# Mutating a minibinder against a GntR family regulator

Our target was a GntR family transcriptional regulator from Paenibacillaceae.

Target sequence: MREGTFSSRKGGGGDMQEELFARIRADDLAEKAYGRLKRAITMNAIQPGERIDMNALLERWGVSRTPLKDAVARLEAEGLVTVKPKVGTFATPITRQDMLELIRLRLLLEGGSCKEIAAHATEAHRKALRALLERLDEEMAKGADAFDFMRFNELDAAFHQTLVDAAGSRKLSEVYRSLNFHAQSARYNYDRFEERRALTKRDHYEMAEALERRDAERLEAVVRRHIASGKDRLLSEGE

Starting binder: SARRRVRRLVAEKPGISERFGEFLLVVAMDDGLSDDEAVDAVREILRNADPSRSRAELLYETYDEFRELARR

Co-folded model of the target and the binder:
Amino acid sequence: MREGTFSSRKGGGGDMQEELFARIRADDLAEKAYGRLKRAITMNAIQPGERIDMNALLERWGVSRTPLKDAVARLEAEGLVTVKPKVGTFATPITRQDMLELIRLRLLLEGGSCKEIAAHATEAHRKALRALLERLDEEMAKGADAFDFMRFNELDAAFHQTLVDAAGSRKLSEVYRSLNFHAQSARYNYDRFEERRALTKRDHYEMAEALERRDAERLEAVVRRHIASGKDRLLSEGE
Amino acid sequence: SARRRVRRLVAEKPGISERFGEFLLVVAMDDGLSDDEAVDAVREILRNADPSRSRAELLYETYDEFRELARR
């Protein structure tokens, strides 16, 4: 017993527990750094094109270099951060032209896939869409003080990704996901997102209904109208 | 409400937007603080803010305040 305890102490006792706690804390800090940075970028606490002070993150956030680099790499893969070697790390700039191009790509990929979506959607896809609608409704039912914009935006992105995934093409799904449209549109025009939520809900329910009926023409009409309506609100000249 | 209380705090602080105050509040709640604790954390961050500093500097200070509150 005590020799096993001594071996555990030397090989695993105190050192093992400390190492395990250190790994748990590092994973927690990396995930918190990622989440906090993502919120900062999508809520415009860090503006598009603004430099991110990496040294301040190391010092003030108490995050070591490895988990911070991991968080930044995830954000770069999502199109929210741009690392320019020897220059700096930036919240990726986003222009009106960038949004017009993303909207056009969304029309081609999501709008252009509705025939395949209607034909290939499984019951699992339809069930997932219904579950996402319920979660979107729950978030929208919260008062303005409890509403979590980032969670709503992630659910909205998941709804449209699930819809596209139902076309049954892995490459289509990968390309569509790479647009990261919902994060880009949110940070481009954050202040006007409130007005669009009711119209988004109506359109989402019509899409789910069209898919339940495997009505490709109805699905495409709703999808195209949804994207066109979103474009008008997102790029309003009255701004 | 917590959001309304933060709006009042931000209104008293020149150079800080309502949106940045909302960001601070949401981050505090993500870290597990209650509404009252989150508002208190935001108040402390804003009290220590130097108006000549960028919003990025305030962002970077939020984690220190969470760590101090979590040690209670």

Nothing was measured in a lab: every structure and every outcome was a computer prediction.

## Helix 2 and its partners across the binder

We began with Arg19→Leu/Phe20→Trp/Glu22→Lys, and predicted binding was reduced relative to the starting design, our first reference. On the binder's helix 2, Arg19 had made a salt bridge with target Asp191, Phe20 had rested on target Ala45, and Glu22 had hydrogen-bonded to target Tyr190. The mutant had no reliable pose, so losing those polar links was only a plausible cause.

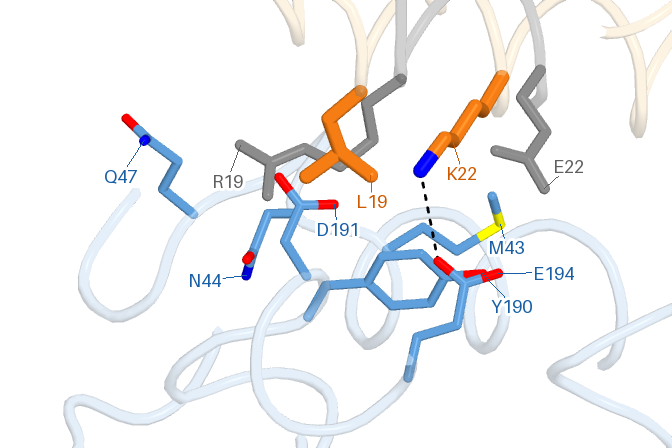
Arg19→Leu/Glu22→Lys near target Met43, Tyr190 and Asp191, with old side chains gray, new ones orange and target residues blue. Dashes in these pictures mark polar contacts in a single prediction; only those that persist from model to model count as bonds in the text.

Arg3→Gln/Arg19→Ile/Tyr60→Arg was predicted to be a far poorer binder than the reference. Binder Arg3 had hydrogen-bonded to the backbone of target Phe147, and binder Tyr60 had lain against target Leu57 and Arg60. An arginine there may have repelled the target's own, though Arg19's salt bridge went too, and no trustworthy pose emerged.

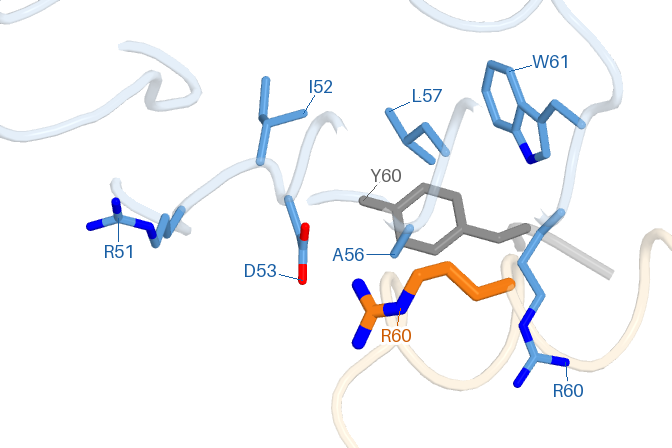
Tyr60→Arg among target Asp53, Leu57, Arg60 and Trp61.

Next came Asp31→Met/Tyr60→Asp, and modelled binding dropped. Methionine could not replace binder Asp31's salt bridge with target Arg36, and a short, charged aspartate seemed ill suited to covering target Ala56 and Leu57. With the pose uncertain, either mutation could have been responsible.

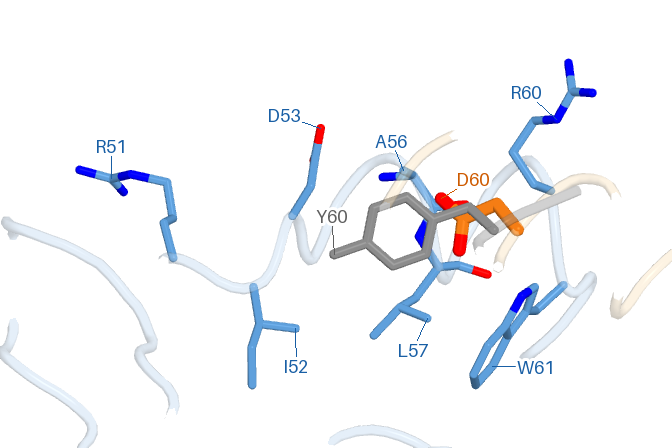
Tyr60→Asp, laid onto the reference pose, beside target Asp53, Leu57 and Arg60.

Against the reference, the Phe20→Met/Phe23→Met/Val27→Leu mutant's predicted hold was looser. Binder Phe23 had covered target Arg39, Ala40, Met43 and Ala45, while binder Val27 had touched target Arg36. All three positions stayed hydrophobic, which suggested that shape mattered, but there was no dependable structure to confirm it.

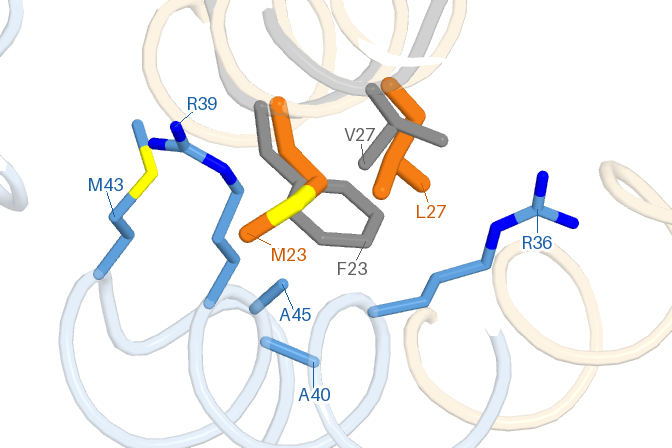
Phe23→Met/Val27→Leu, laid onto the reference pose, facing target Arg36, Arg39, Met43 and Ala45.

## Helix 4 and the patch around target Ile46

After Phe20→Tyr/Val26→Ser/Leu59→Val, predicted binding was greatly improved. Binder Leu59 had touched target Ile46 and Trp61; in a shifted pose, the shorter valine sat against target Ala40, Ala45 and Ile46. Binder Ser26 hydrogen-bonded to target Arg39, where valine had only leaned, and Tyr20 made no lasting contact.

Elsewhere, binder Ala56 gained contacts with target Ile46 and Glu50, and target Met43 met Ser26 instead of Arg19 and Phe23. Perhaps the smaller side chains let the helices settle more snugly, although no single mutation could take the credit. All three went into the new reference.

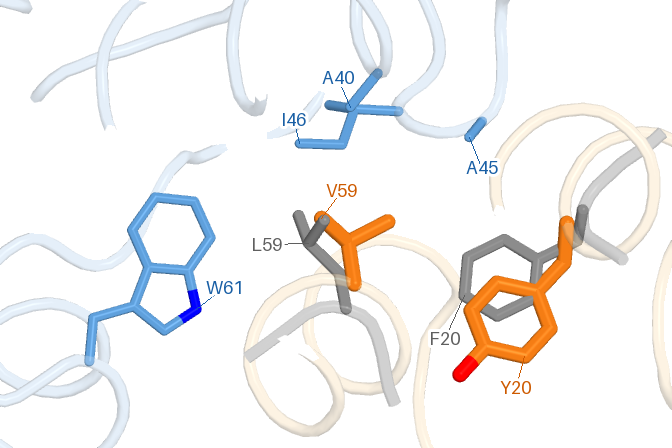
Leu59→Val/Phe20→Tyr with target Ala40, Ala45, Ile46 and Trp61.

With Val59→Ile/Phe66→Ile/Ala70→Tyr, the binder was expected to be far poorer than that reference. Binder Phe66 had only grazed target Arg36, and Ala70 had no steady partner. Crowding by the extra carbon at position 59 was therefore a reasonable guess, but the mutant could not be placed with confidence.

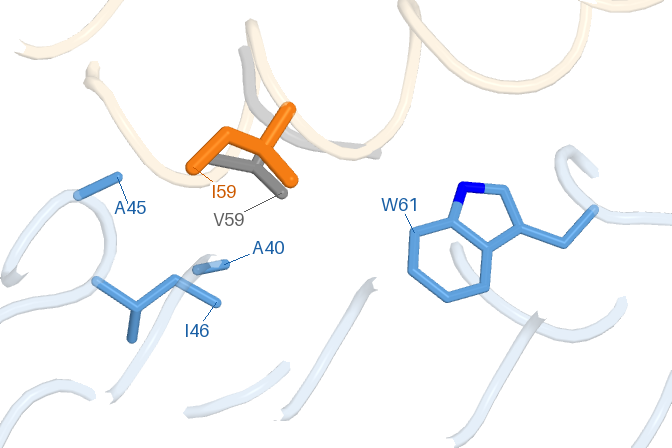
Val59→Ile against target Ala40, Ala45 and Ile46.

We tried Ala56→Ile/Asp64→Tyr, and computed binding fell sharply. Binder Ile56 still touched target Ile46 and Glu50 but lost alanine's backbone hydrogen bond to Glu50, and binder Val59 left target Ala40. New bonds, including one from Tyr64's backbone to target Arg36, did not compensate. Bulk at position 56 may have wedged the helix out of place.

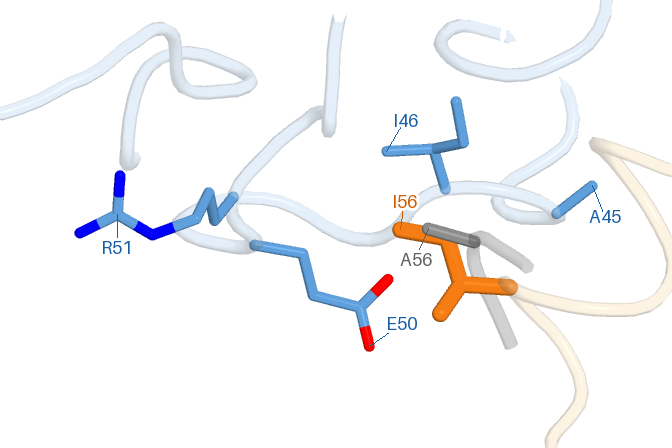
Binder Ala56→Ile beside target Ile46 and Glu50.

Judged against the reference, the Tyr60→Ile mutant's modelled hold was firmer. Isoleucine gave up tyrosine's hydrogen bond to the backbone of target Asp53, yet stayed against target Ala56, Leu57 and Arg60 and kept the backbone bond to target Trp61. Binder Glu22 regained its bond to target Tyr190, while binder Glu61 lost a salt bridge with target Arg60. A compact hydrophobic side chain apparently suited this surface, and Ile60 joined the reference.

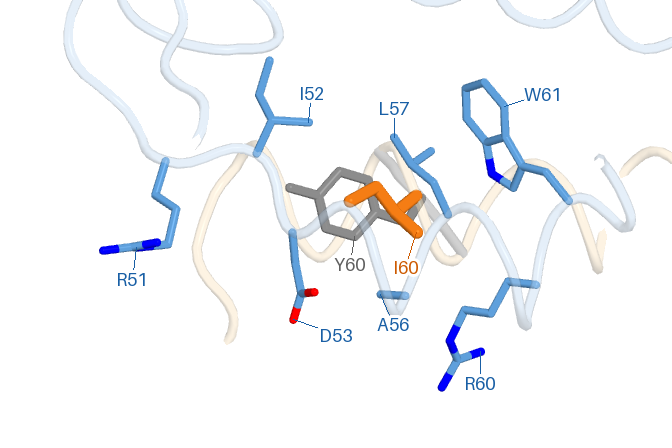
Tyr60→Ile among target Asp53, Ala56, Leu57, Arg60 and Trp61.

Predicted binding after Arg4→Gly/Ala56→Asn was greatly reduced. Glycine removed binder Arg4's salt bridge with target Asp145 and may have destabilized helix 1. Asparagine put a larger, polar group where alanine had met target Ile46. Without a settled pose, both explanations stayed open.

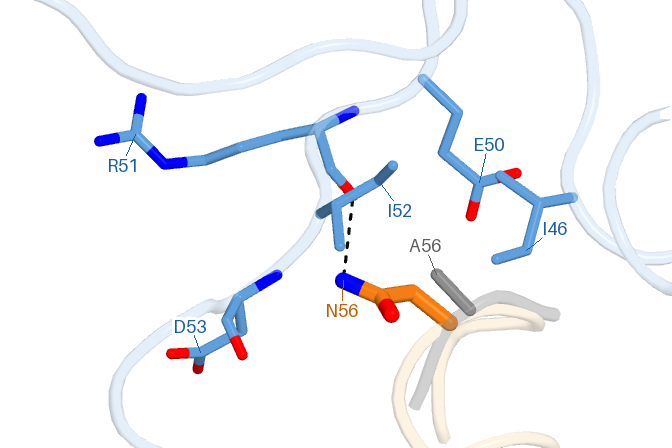
Binder Ala56→Asn near target Ile46, Glu50 and Asp53.

Phe23→Asp/Ile60→Leu gave what was computed to be a far poorer binder. Binder Phe23 had covered target Arg39, Ala40 and Ala45, and a charge against those alanines was probably costly. Leucine at position 60 was chemically the milder change, but it was never tested alone, and the mutant's placement was unresolved.

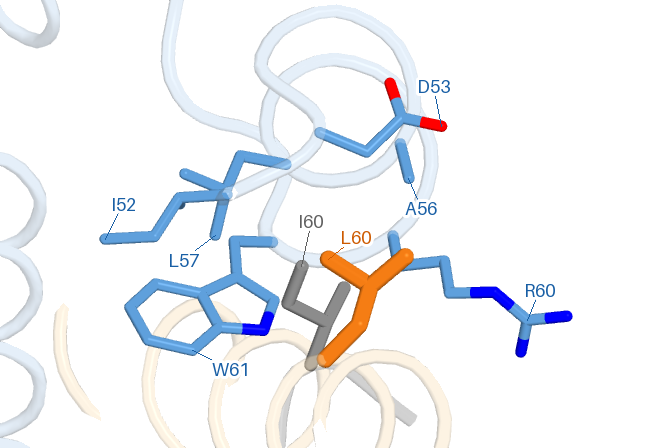
Ile60→Leu, laid onto the reference pose, with target Ala56, Leu57, Arg60 and Trp61.

Then came Phe23→Tyr/Ser54→Phe, and modelled binding dropped steeply. Ser54, in a binder loop, had hydrogen-bonded to target Glu50, which a phenylalanine side chain could not do. The added hydroxyl at position 23 may also have lacked room or a partner; no clear pose was available to tell us.

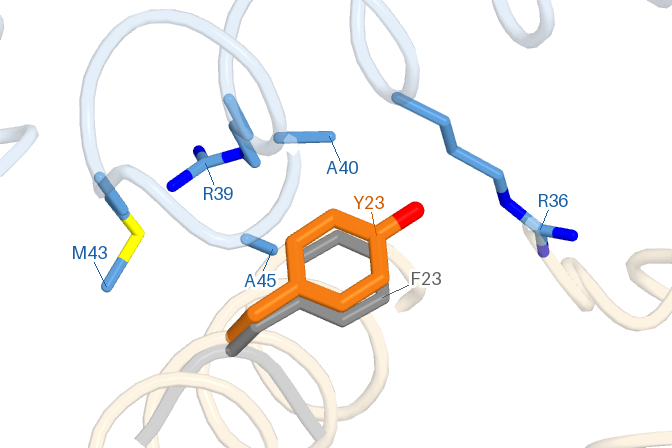
Phe23→Tyr facing target Arg39, Ala40, Met43 and Ala45.

Compared with the reference, the Val59→Asn mutant's predicted hold was far looser. Valine had nestled among target Ala40, Ala45 and Ile46, none of whose side chains could hydrogen-bond to an amide. No convincing pose remained, and since asparagine was similar in size, this single mutation pointed to a need for hydrophobicity.

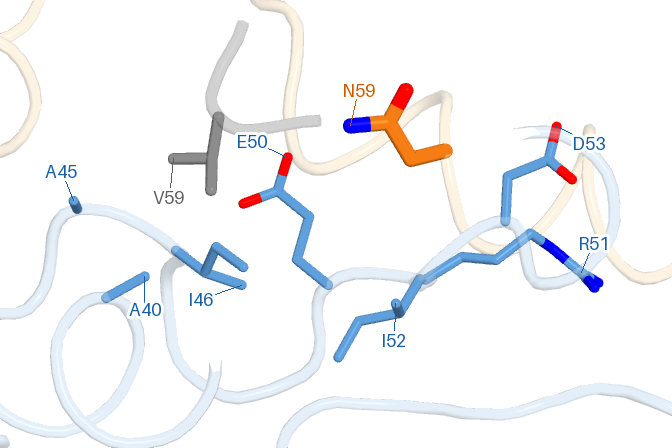
Val59→Asn, laid onto the reference pose, beside target Ala40, Ala45 and Ile46.

After Ser54→Lys/Val59→Met, computed binding was greatly reduced. Lysine might in principle have paired with target Glu50 in serine's place, but no reliable structure showed it. Methionine was hydrophobic yet longer than valine, so this result, like those with leucine and isoleucine, was consistent with limited room near target Ile46.

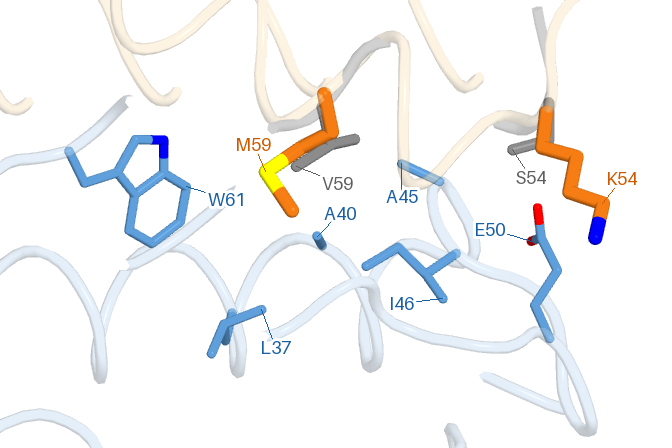
Ser54→Lys/Val59→Met with target Ala40, Ile46, Glu50 and Trp61.

## The polar edges of the interface

Arg55→Ser/Ala56→Gln was predicted to be a poorer binder than the reference. Binder Arg55 had hydrogen-bonded to target Asn44 and Glu50 and lain along target Ala45 and Gln47; serine kept only Ala45. Binder Gln56 formed hydrogen bonds with target Ala45, Glu50, Arg51 and Asp53, but binder Val59 came away from its hydrophobic patch. The new polar bonds apparently could not repay those losses.

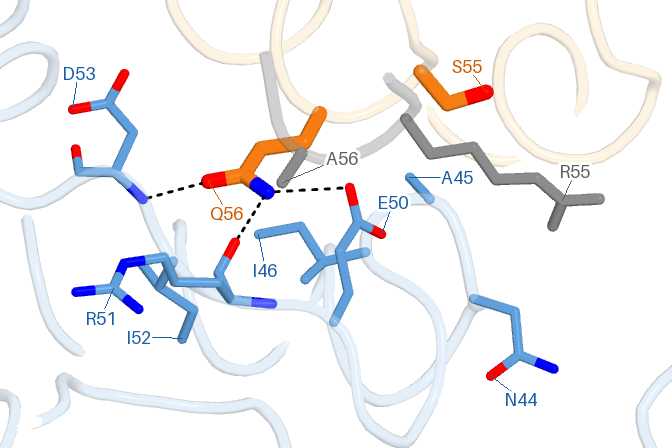
Binder Arg55→Ser/Ala56→Gln near target Asn44, Ala45, Glu50 and Asp53.

We tried Arg55→Asn alone, and modelled binding dropped. The backbone bond to target Glu50 survived, but the contacts with target Asn44, Ala45 and Gln47 disappeared. That suggested arginine's long reach was useful in its own right.

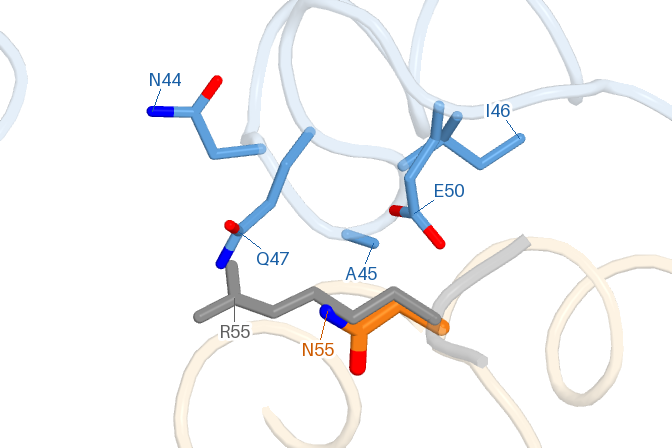
Arg55→Asn beside target Asn44, Gln47 and Glu50.

Against the reference, the Glu61→Gln/Arg67→Asp mutant's computed hold was firmer. Binder Arg67 had no steady contact, whereas Asp67 formed a salt bridge with target Arg36, taking over from binder Asp31. Gln61 only brushed target Arg60, on which glutamate had rested. Binder Ile60 now also pressed against target Trp61, and binder Tyr63 bonded to Arg36's backbone. Reversing the charge near Arg36 was the likelier cause, though it was not isolated, and both mutations entered the reference.

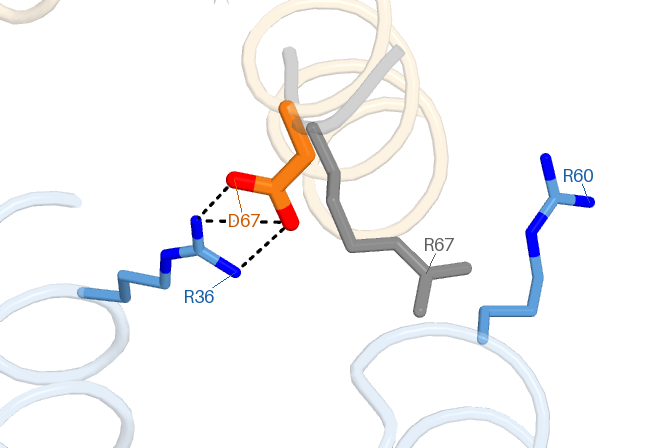
Arg67→Asp with target Arg36 and Arg60.

Predicted binding after Glu22→Asp was essentially unchanged. Binder Glu22 had by then only skimmed target Met43 and Tyr190. Aspartate hydrogen-bonded to Tyr190, and binder Arg19 gained a bond to target Asn44, so the contacts did not explain the lack of gain. The reference kept Glu22.

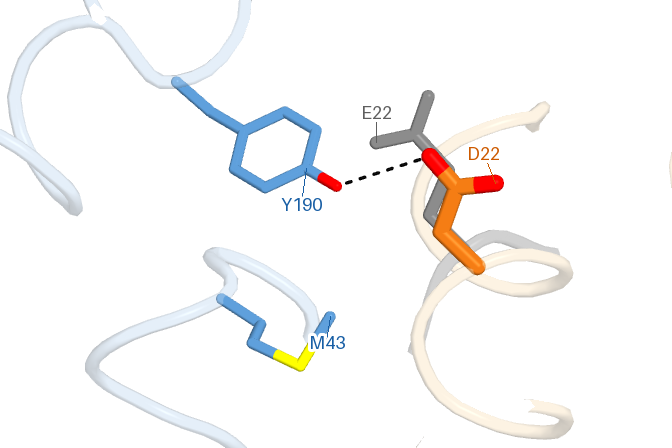
Glu22→Asp near target Met43 and Tyr190.

## The interface as a whole

The best design carried Phe20→Tyr/Val26→Ser/Leu59→Val/Tyr60→Ile/Glu61→Gln/Arg67→Asp and was predicted to bind far better than the start.

Its sequence: SARRRVRRLVAEKPGISERYGEFLLSVAMDDGLSDDEAVDAVREILRNADPSRSRAELVIQTYDEFDELARR

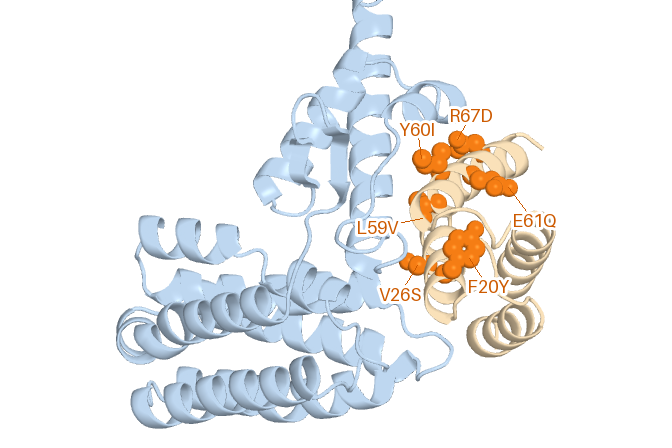
The whole final complex, with the target pale blue, the binder pale orange and side chains that differ from the start as orange spheres.

So what did this target want? At the centre, the predictions favored closely fitted hydrophobic residues on the binder: valine at 59 against target Ala40, Ala45 and Ile46, isoleucine at 60 against target Leu57 and Trp61, a small alanine at 56, and phenylalanine at 23.

Around them, the favored design offered Asp30, Asp64 and Asp67 to target Arg39, Arg60 and Arg36, respectively, with Ser26 and Tyr63 adding hydrogen bonds. It kept a long arginine at 55, and Arg3 and Arg4 beside target Asp145.

The predictions argued against a polar residue at binder position 59 and a shorter one at 55. Less directly, through combined mutations, they also argued against extra bulk at 56 or 59, charge at 23 or 60, and trading the hydrophobic fit for more hydrogen bonds.